# Substitutions in a minibinder against a YCII-related protein

The target is a YCII-related domain-containing protein from Bacteroidota: MKEFALIFRMDITTKEAQPTEEQMRGYMEQWMSWINYIDQEGQLVEGGNHFSREGRVLKAGKSIIEGPYIADGNSIAGYILIRATDMDDATRVAEKCPILQGENTSVEIRELGQPG

The starting minibinder has 64 residues: SPKLPLPSASAFRIVLYLFLGFFAGYYTPEKIADFFLDVFKENTDADDKDMATYRKLAKEVVNE

Modelled complex:
Amino acid sequence: MKEFALIFRMDITTKEAQPTEEQMRGYMEQWMSWINYIDQEGQLVEGGNHFSREGRVLKAGKSIIEGPYIADGNSIAGYILIRATDMDDATRVAEKCPILQGENTSVEIRELGQPG
Amino acid sequence: SPKLPLPSASAFRIVLYLFLGFFAGYYTPEKIADFFLDVFKENTDADDKDMATYRKLAKEVVNE
């Protein structure tokens, strides 16, 4: 089994995109179901987390951009860690991610590097 | 529609962490946790003892 990060990007800054309570409840149900499935298959790794809207980007030449790195109107909102047999298996897990229903969203699938 | 299986403490925490990040600009952490607990109760066979456990976990996450 190899370990992969599933890295979620979305727009975390636009206030006019506030979901209704019903939309939020429906979305939470989908995420709960998906993560619970991964866990029941023995594929959920501890250590997934989220990020606040606070951040900085320090660039070469010591310039600083306040806030998280925004590209194409989105930024990293959170991640989970999974174990899977290979990239194809990790992709099969990620294909069911509810984030893929959104606009300007993505899940990036990255194999964790091995030490040494 | 069928009820969802009860998640482990780890799965519960991870989902709540993600929603704290996803909705940080729209709702307070306490409101996000309250919504999540309501959804959880509505979609699972959790009894009062289960819900007390999950409320305690949610409070721990929000207060970290």

The site centres on a target helix bearing M24, Y27, M28, W31, M32 and I35, beside strand residues F8 and M10. The binder's first helix lies against this hydrophobic surface and reaches the target's L44–H50 loop. Its second helix follows the target helix past the charged E21, R25 and E29. All structures and binding outcomes here are computed predictions, without experimental measurements behind them.

Each design modifies the incumbent, the best design so far.

## 1. L6F and L20F

With L6F and L20F, predicted binding is essentially unchanged, and the start remains the incumbent. Binder loop position 6 only grazes the target with either side chain, while position 20, in the first helix, rests on target H50 as leucine or phenylalanine.

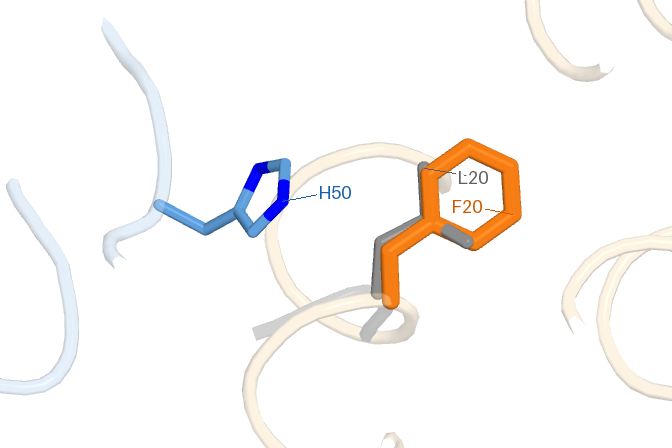
L20F beside target H50, with the old side chain gray, the new one orange and the target blue. In every panel, a dashed line is a polar contact in that particular model; the text follows the consensus of the predictions, so the two can differ.

## 2. F35S

F35S is predicted to bind more tightly and becomes the incumbent. The second-helix phenylalanine lay against target E21, M24 and M28; serine keeps only M28. Binder Y27 gains contact with target Q18 and a hydrogen bond to the E21 backbone, and the binder's A24 backbone bonds to target R53. Removing the bulky ring may let the neighbouring loop settle closer.

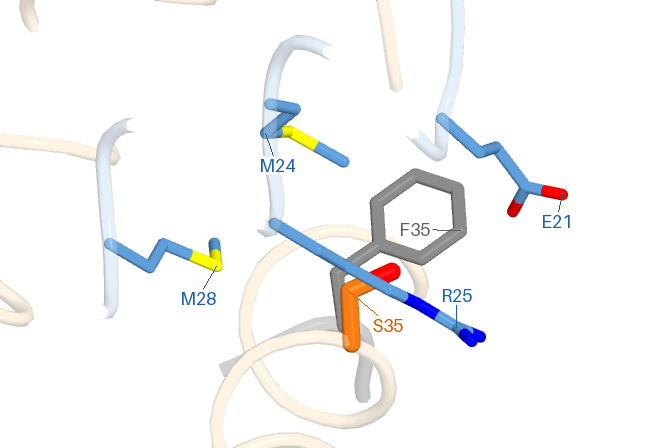
F35S with target E21, M24, R25 and M28.

## 3. L18A and F22Q

Together, L18A and F22Q score far below the incumbent and are dropped. In the first helix, alanine gives up leucine's packing against target F8, W31 and G78. Glutamine leaves target M10, W31 and A77 for Y27 and a backbone hydrogen bond to H50. Lost hydrophobic burial is the likely cost, though neither substitution is tested alone.

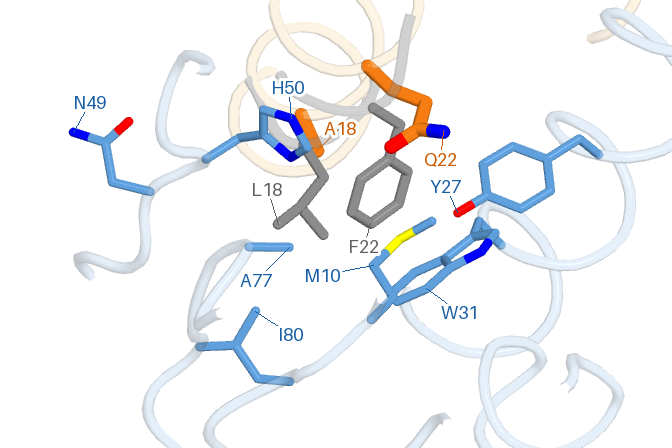
L18A and F22Q near target M10, Y27, W31, H50 and A77.

## 4. Y27Q

Y27Q scores level with the incumbent, which stays. This binder loop position keeps target M24 but loses its packing on Q18 and E21 and its hydrogen bonds to the P19 and E21 backbone. The contacts do not explain why that costs so little.

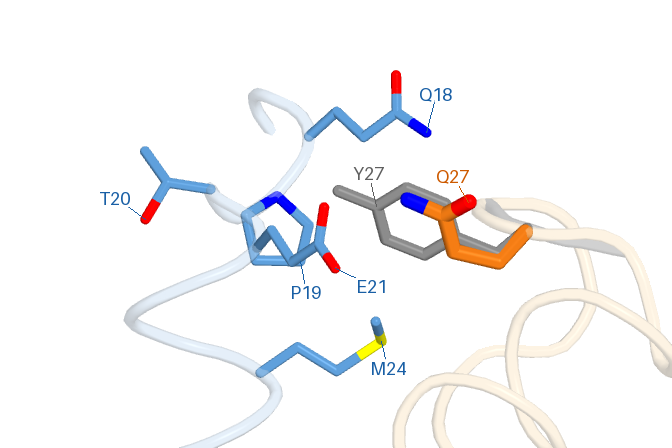
Y27Q alongside target Q18, P19, E21 and M24.

## 5. P7N and D38W

Combining P7N with D38W is predicted to diminish binding sharply, so neither is kept. Binder P7, in a loop, only brushed target N36, whereas second-helix D38 formed a salt bridge with target R25. Trading that charge pair for a bulky indole could be responsible, but the variant cannot be placed reliably on the target, and losing proline's rigidity may also matter.

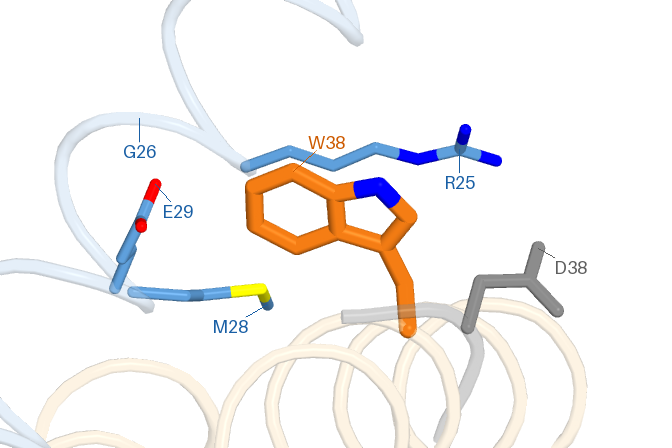
D38W laid onto the earlier design's pose, near target R25, M28 and E29.

## 6. A24I and K31D

A24I with K31D makes little difference to the score, and the incumbent stands. Binder loop position 24 exchanges a backbone hydrogen bond to target R53 for packing against S52. In the second helix, reversing the charge at 31 removes a salt bridge to target E21, which appears dispensable in this combination.

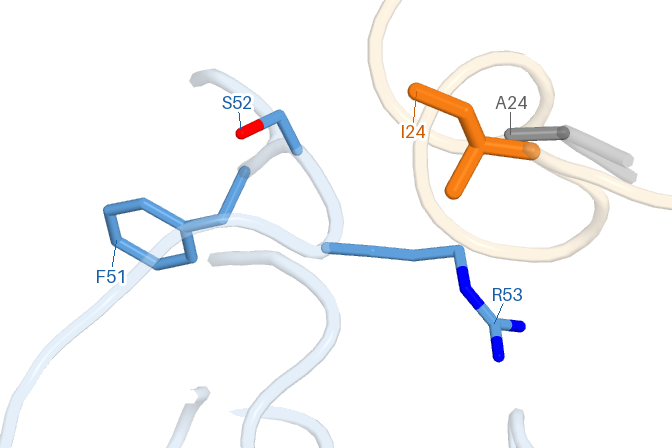
A24I beside target F51, S52 and R53.

## 7. L4H and G21Q

The design carrying L4H and G21Q is predicted to bind more weakly and is set aside. In the opening loop, histidine hydrogen-bonds to target S33, where leucine packed. In the first helix, glycine hardly met the target, but glutamine reaches its M10 and A77. Binder F22 loses target A77, and binder Y17 loses its backbone bond to target H50. Crowding by glutamine is plausible, although histidine may contribute.

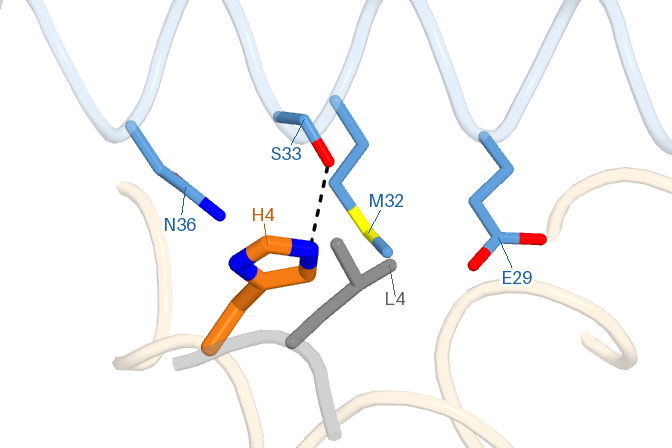
L4H with target E29, M32, S33 and N36.

## 8. P5T and S8H

P5T and S8H leave predicted binding about where it was and are not retained. Both lie in the binder's opening loop. Threonine preserves the backbone hydrogen bond to target N36 and touches Q40. Histidine, like serine, bonds to target D39, adding packing and a backbone bond. Losses elsewhere, including binder V15 against target M32, may offset these additions.

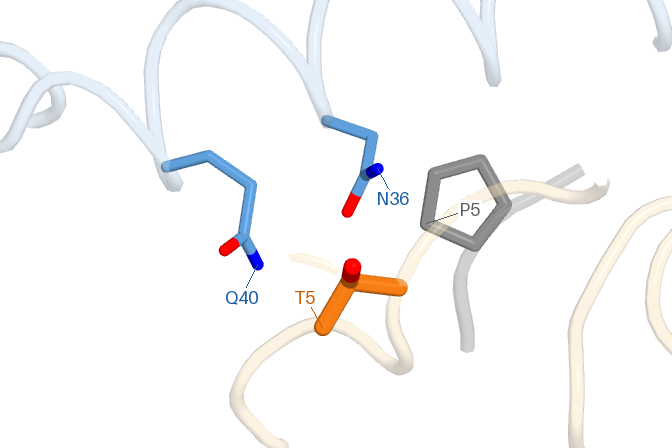
P5T next to target N36 and Q40.

## 9. K31R and F36Y

The pair K31R and F36Y roughly ties with the incumbent and is left behind. Both second-helix substitutions conserve the local chemistry: arginine still forms a salt bridge with target E21, and tyrosine covers target M28 and M32 as phenylalanine did.

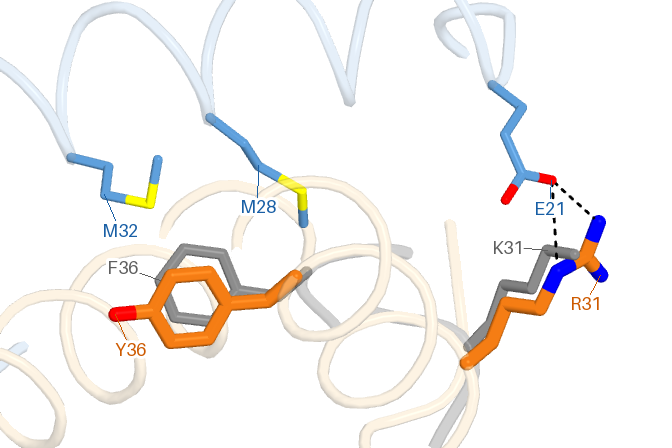
K31R and F36Y with target E21, M28 and M32.

## 10. F19M

F19M is predicted to boost binding and joins F35S in the incumbent. This first-helix position keeps target M28 and W31 but releases target Y27, which binder F22 now contacts while leaving target A77. Flexible methionine may fit the hydrophobic surface better than a rigid ring, even though binder A24 and Y26 lose backbone hydrogen bonds.

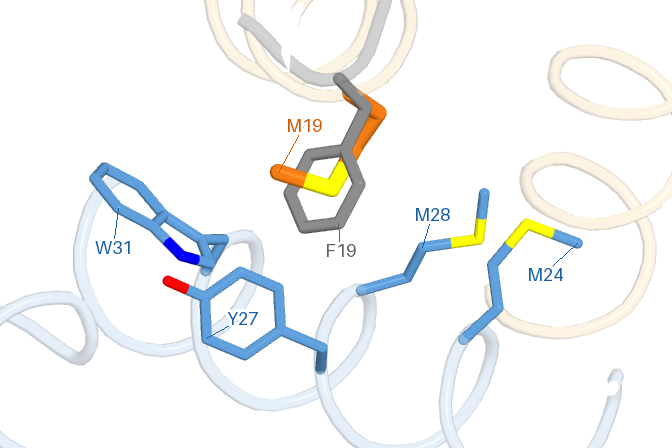
F19M among target M24, Y27, M28 and W31.

## 11. I14T

I14T has no appreciable effect on the score, so isoleucine stays. From the first helix it meets target L44 and G47, whereas threonine meets target I35. A smaller branched side chain seems able to find alternative packing.

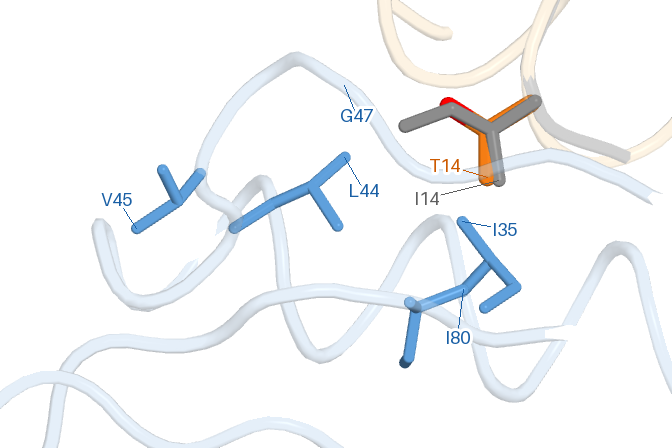
I14T near target I35, L44 and G47.

## 12. Y26M

Y26M is predicted to bind about as tightly as the incumbent and is not adopted. Methionine preserves this binder loop's packing against target Q18 and P19 and adds a backbone hydrogen bond to Q18, suggesting that the ring is unnecessary.

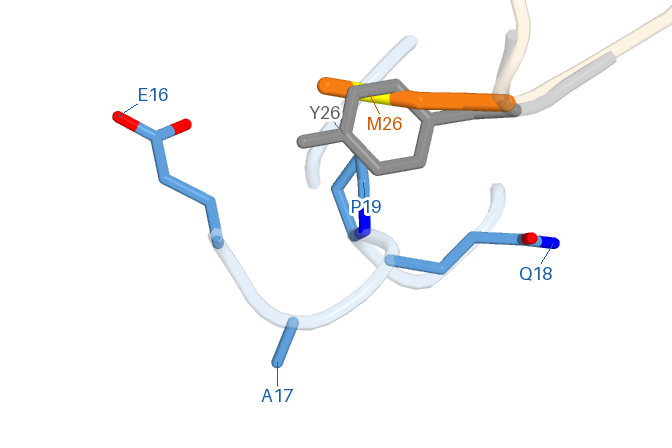
Y26M beside target E16, A17, Q18 and P19.

## 13. V15Q

With V15Q the score hardly moves, and valine remains. Glutamine keeps the first helix in contact with target M32 and I35 but loses W31, while binder V39 picks up target M32. Glutamine's methylene groups may partly replace valine's nonpolar surface.

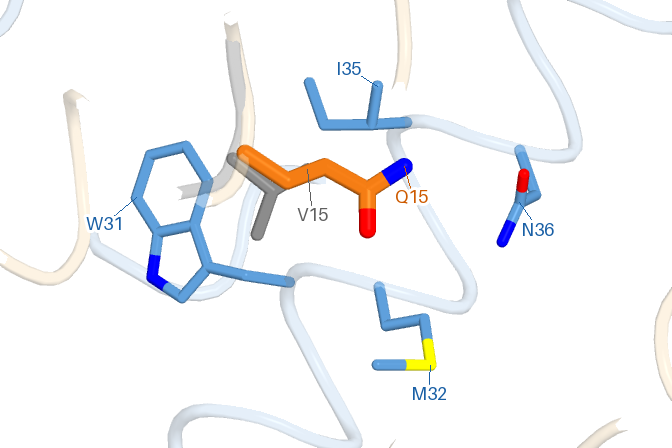
V15Q with target W31, M32, I35 and N36.

## 14. Y26N

Y26N scores on a par with the incumbent, which is retained. Asparagine, like methionine, holds on to target Q18 and P19 and gains the backbone bond to Q18. Such different side chains doing equally well suggests a permissive loop position.

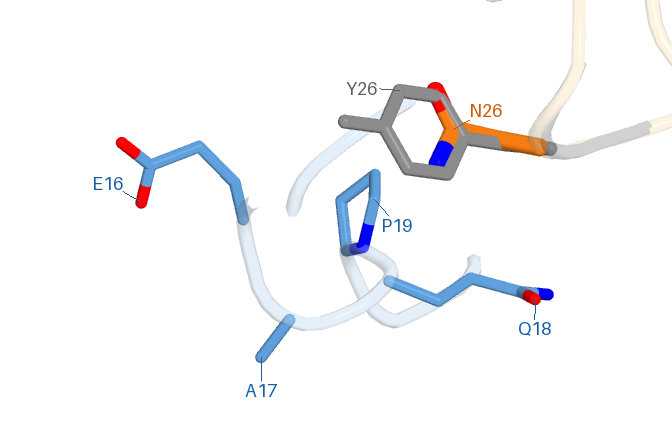
Y26N alongside target E16, A17, Q18 and P19.

## 15. I14P and D38L

I14P with D38L is inferior by the score and is discarded. Proline gives up target L44 and G47, only skims I80, and may distort the first helix. Leucine touches target R25 but cannot replace aspartate's salt bridge. Both designs lacking binder D38 score lower, yet each carries another substitution, so the cause is unresolved.

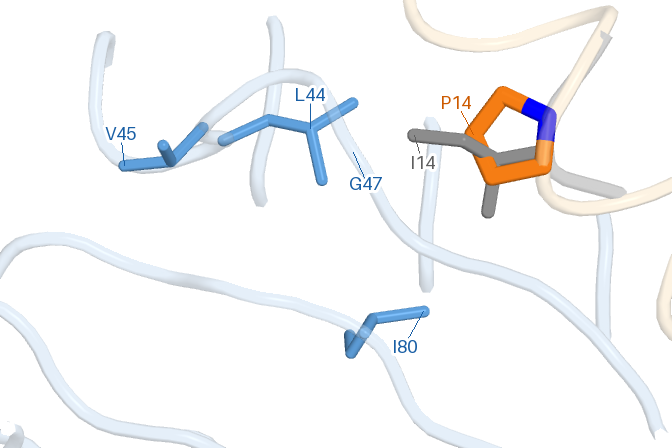
I14P near target L44, V45, G47 and I80.

## 16. F22S

F22S leaves predicted binding much the same, and phenylalanine is kept. Serine abandons the ring's packing against target M10, Y27 and W31. Its first-helix neighbours shift, perhaps compensating: binder I14 gains target I35, binder M19 gains target Y27, and binder L18 trades target F8 for H50. This tolerance casts suspicion on L18A in design 3, though the background and the replacement at 22 differ.

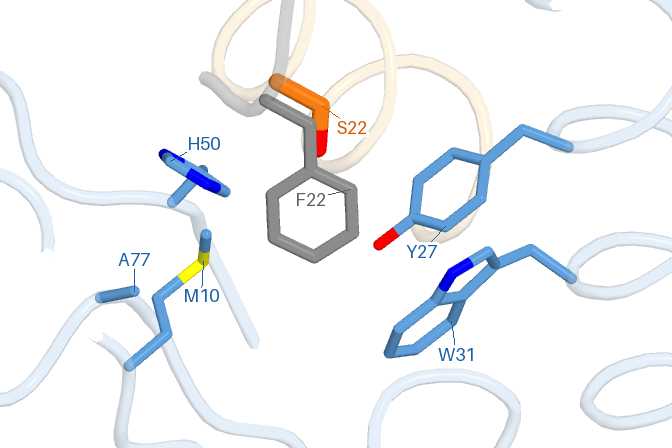
F22S with target M10, Y27, W31 and H50.

## 17. Y17R and F40V

Y17R with F40V scores above the incumbent and replaces it. In the first helix, arginine retains the backbone hydrogen bond to target H50 and adds packing against N49. In the second, phenylalanine had no stable target contact, and valine only brushes target M32. Binder A11 loses target D39. A long polar side chain may suit the target loop, or less bulk at 40 may help; the two effects cannot be separated.

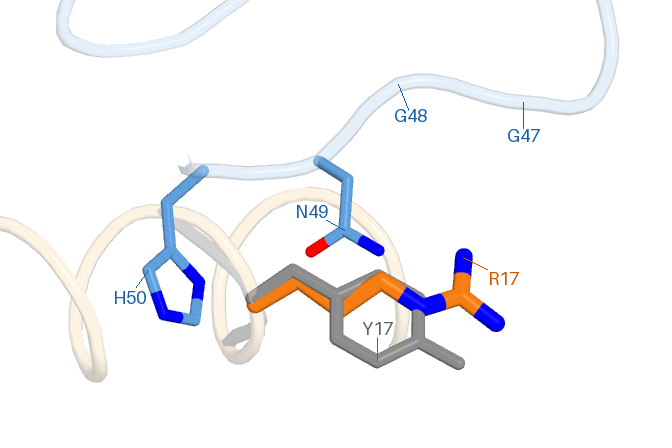
Y17R beside target G47, G48, N49 and H50.

## The best design and what the target wants

Design 17 is the best overall, carrying Y17R, F19M, F35S and F40V, and it scores far above the start.

Its sequence is: SPKLPLPSASAFRIVLRLMLGFFAGYYTPEKIADSFLDVVKENTDADDKDMATYRKLAKEVVNE

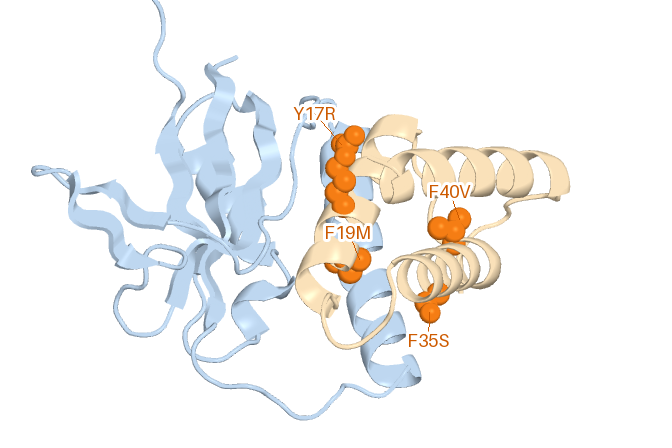
The final complex, with the target pale blue, the binder pale orange and side chains differing from the start as orange spheres.

The predictions favor a largely hydrophobic first-helix face. Binder L18 lies against target F8 and W31, flanked by binder I14, V15, M19, F22 and F23, although 14, 15 and 22 each tolerate a polar replacement. Binder F36 and V39 extend the packing over target M28. Fit appears to matter more than bulk: flexible methionine at 19 and small serine at 35 each outscore phenylalanine.

Around that core, the predictions favor keeping binder D38 opposite target R25 and combining binder R17 with V40, though both conclusions rest on paired substitutions. Binder loop positions 26 and 27 accept nonaromatic residues without benefit.

The changes to avoid, again judged only in pairs, are stripping the large hydrophobic side chains from binder 18 and 22 together, enlarging G21 to glutamine, putting proline at 14 and removing the negative charge at 38.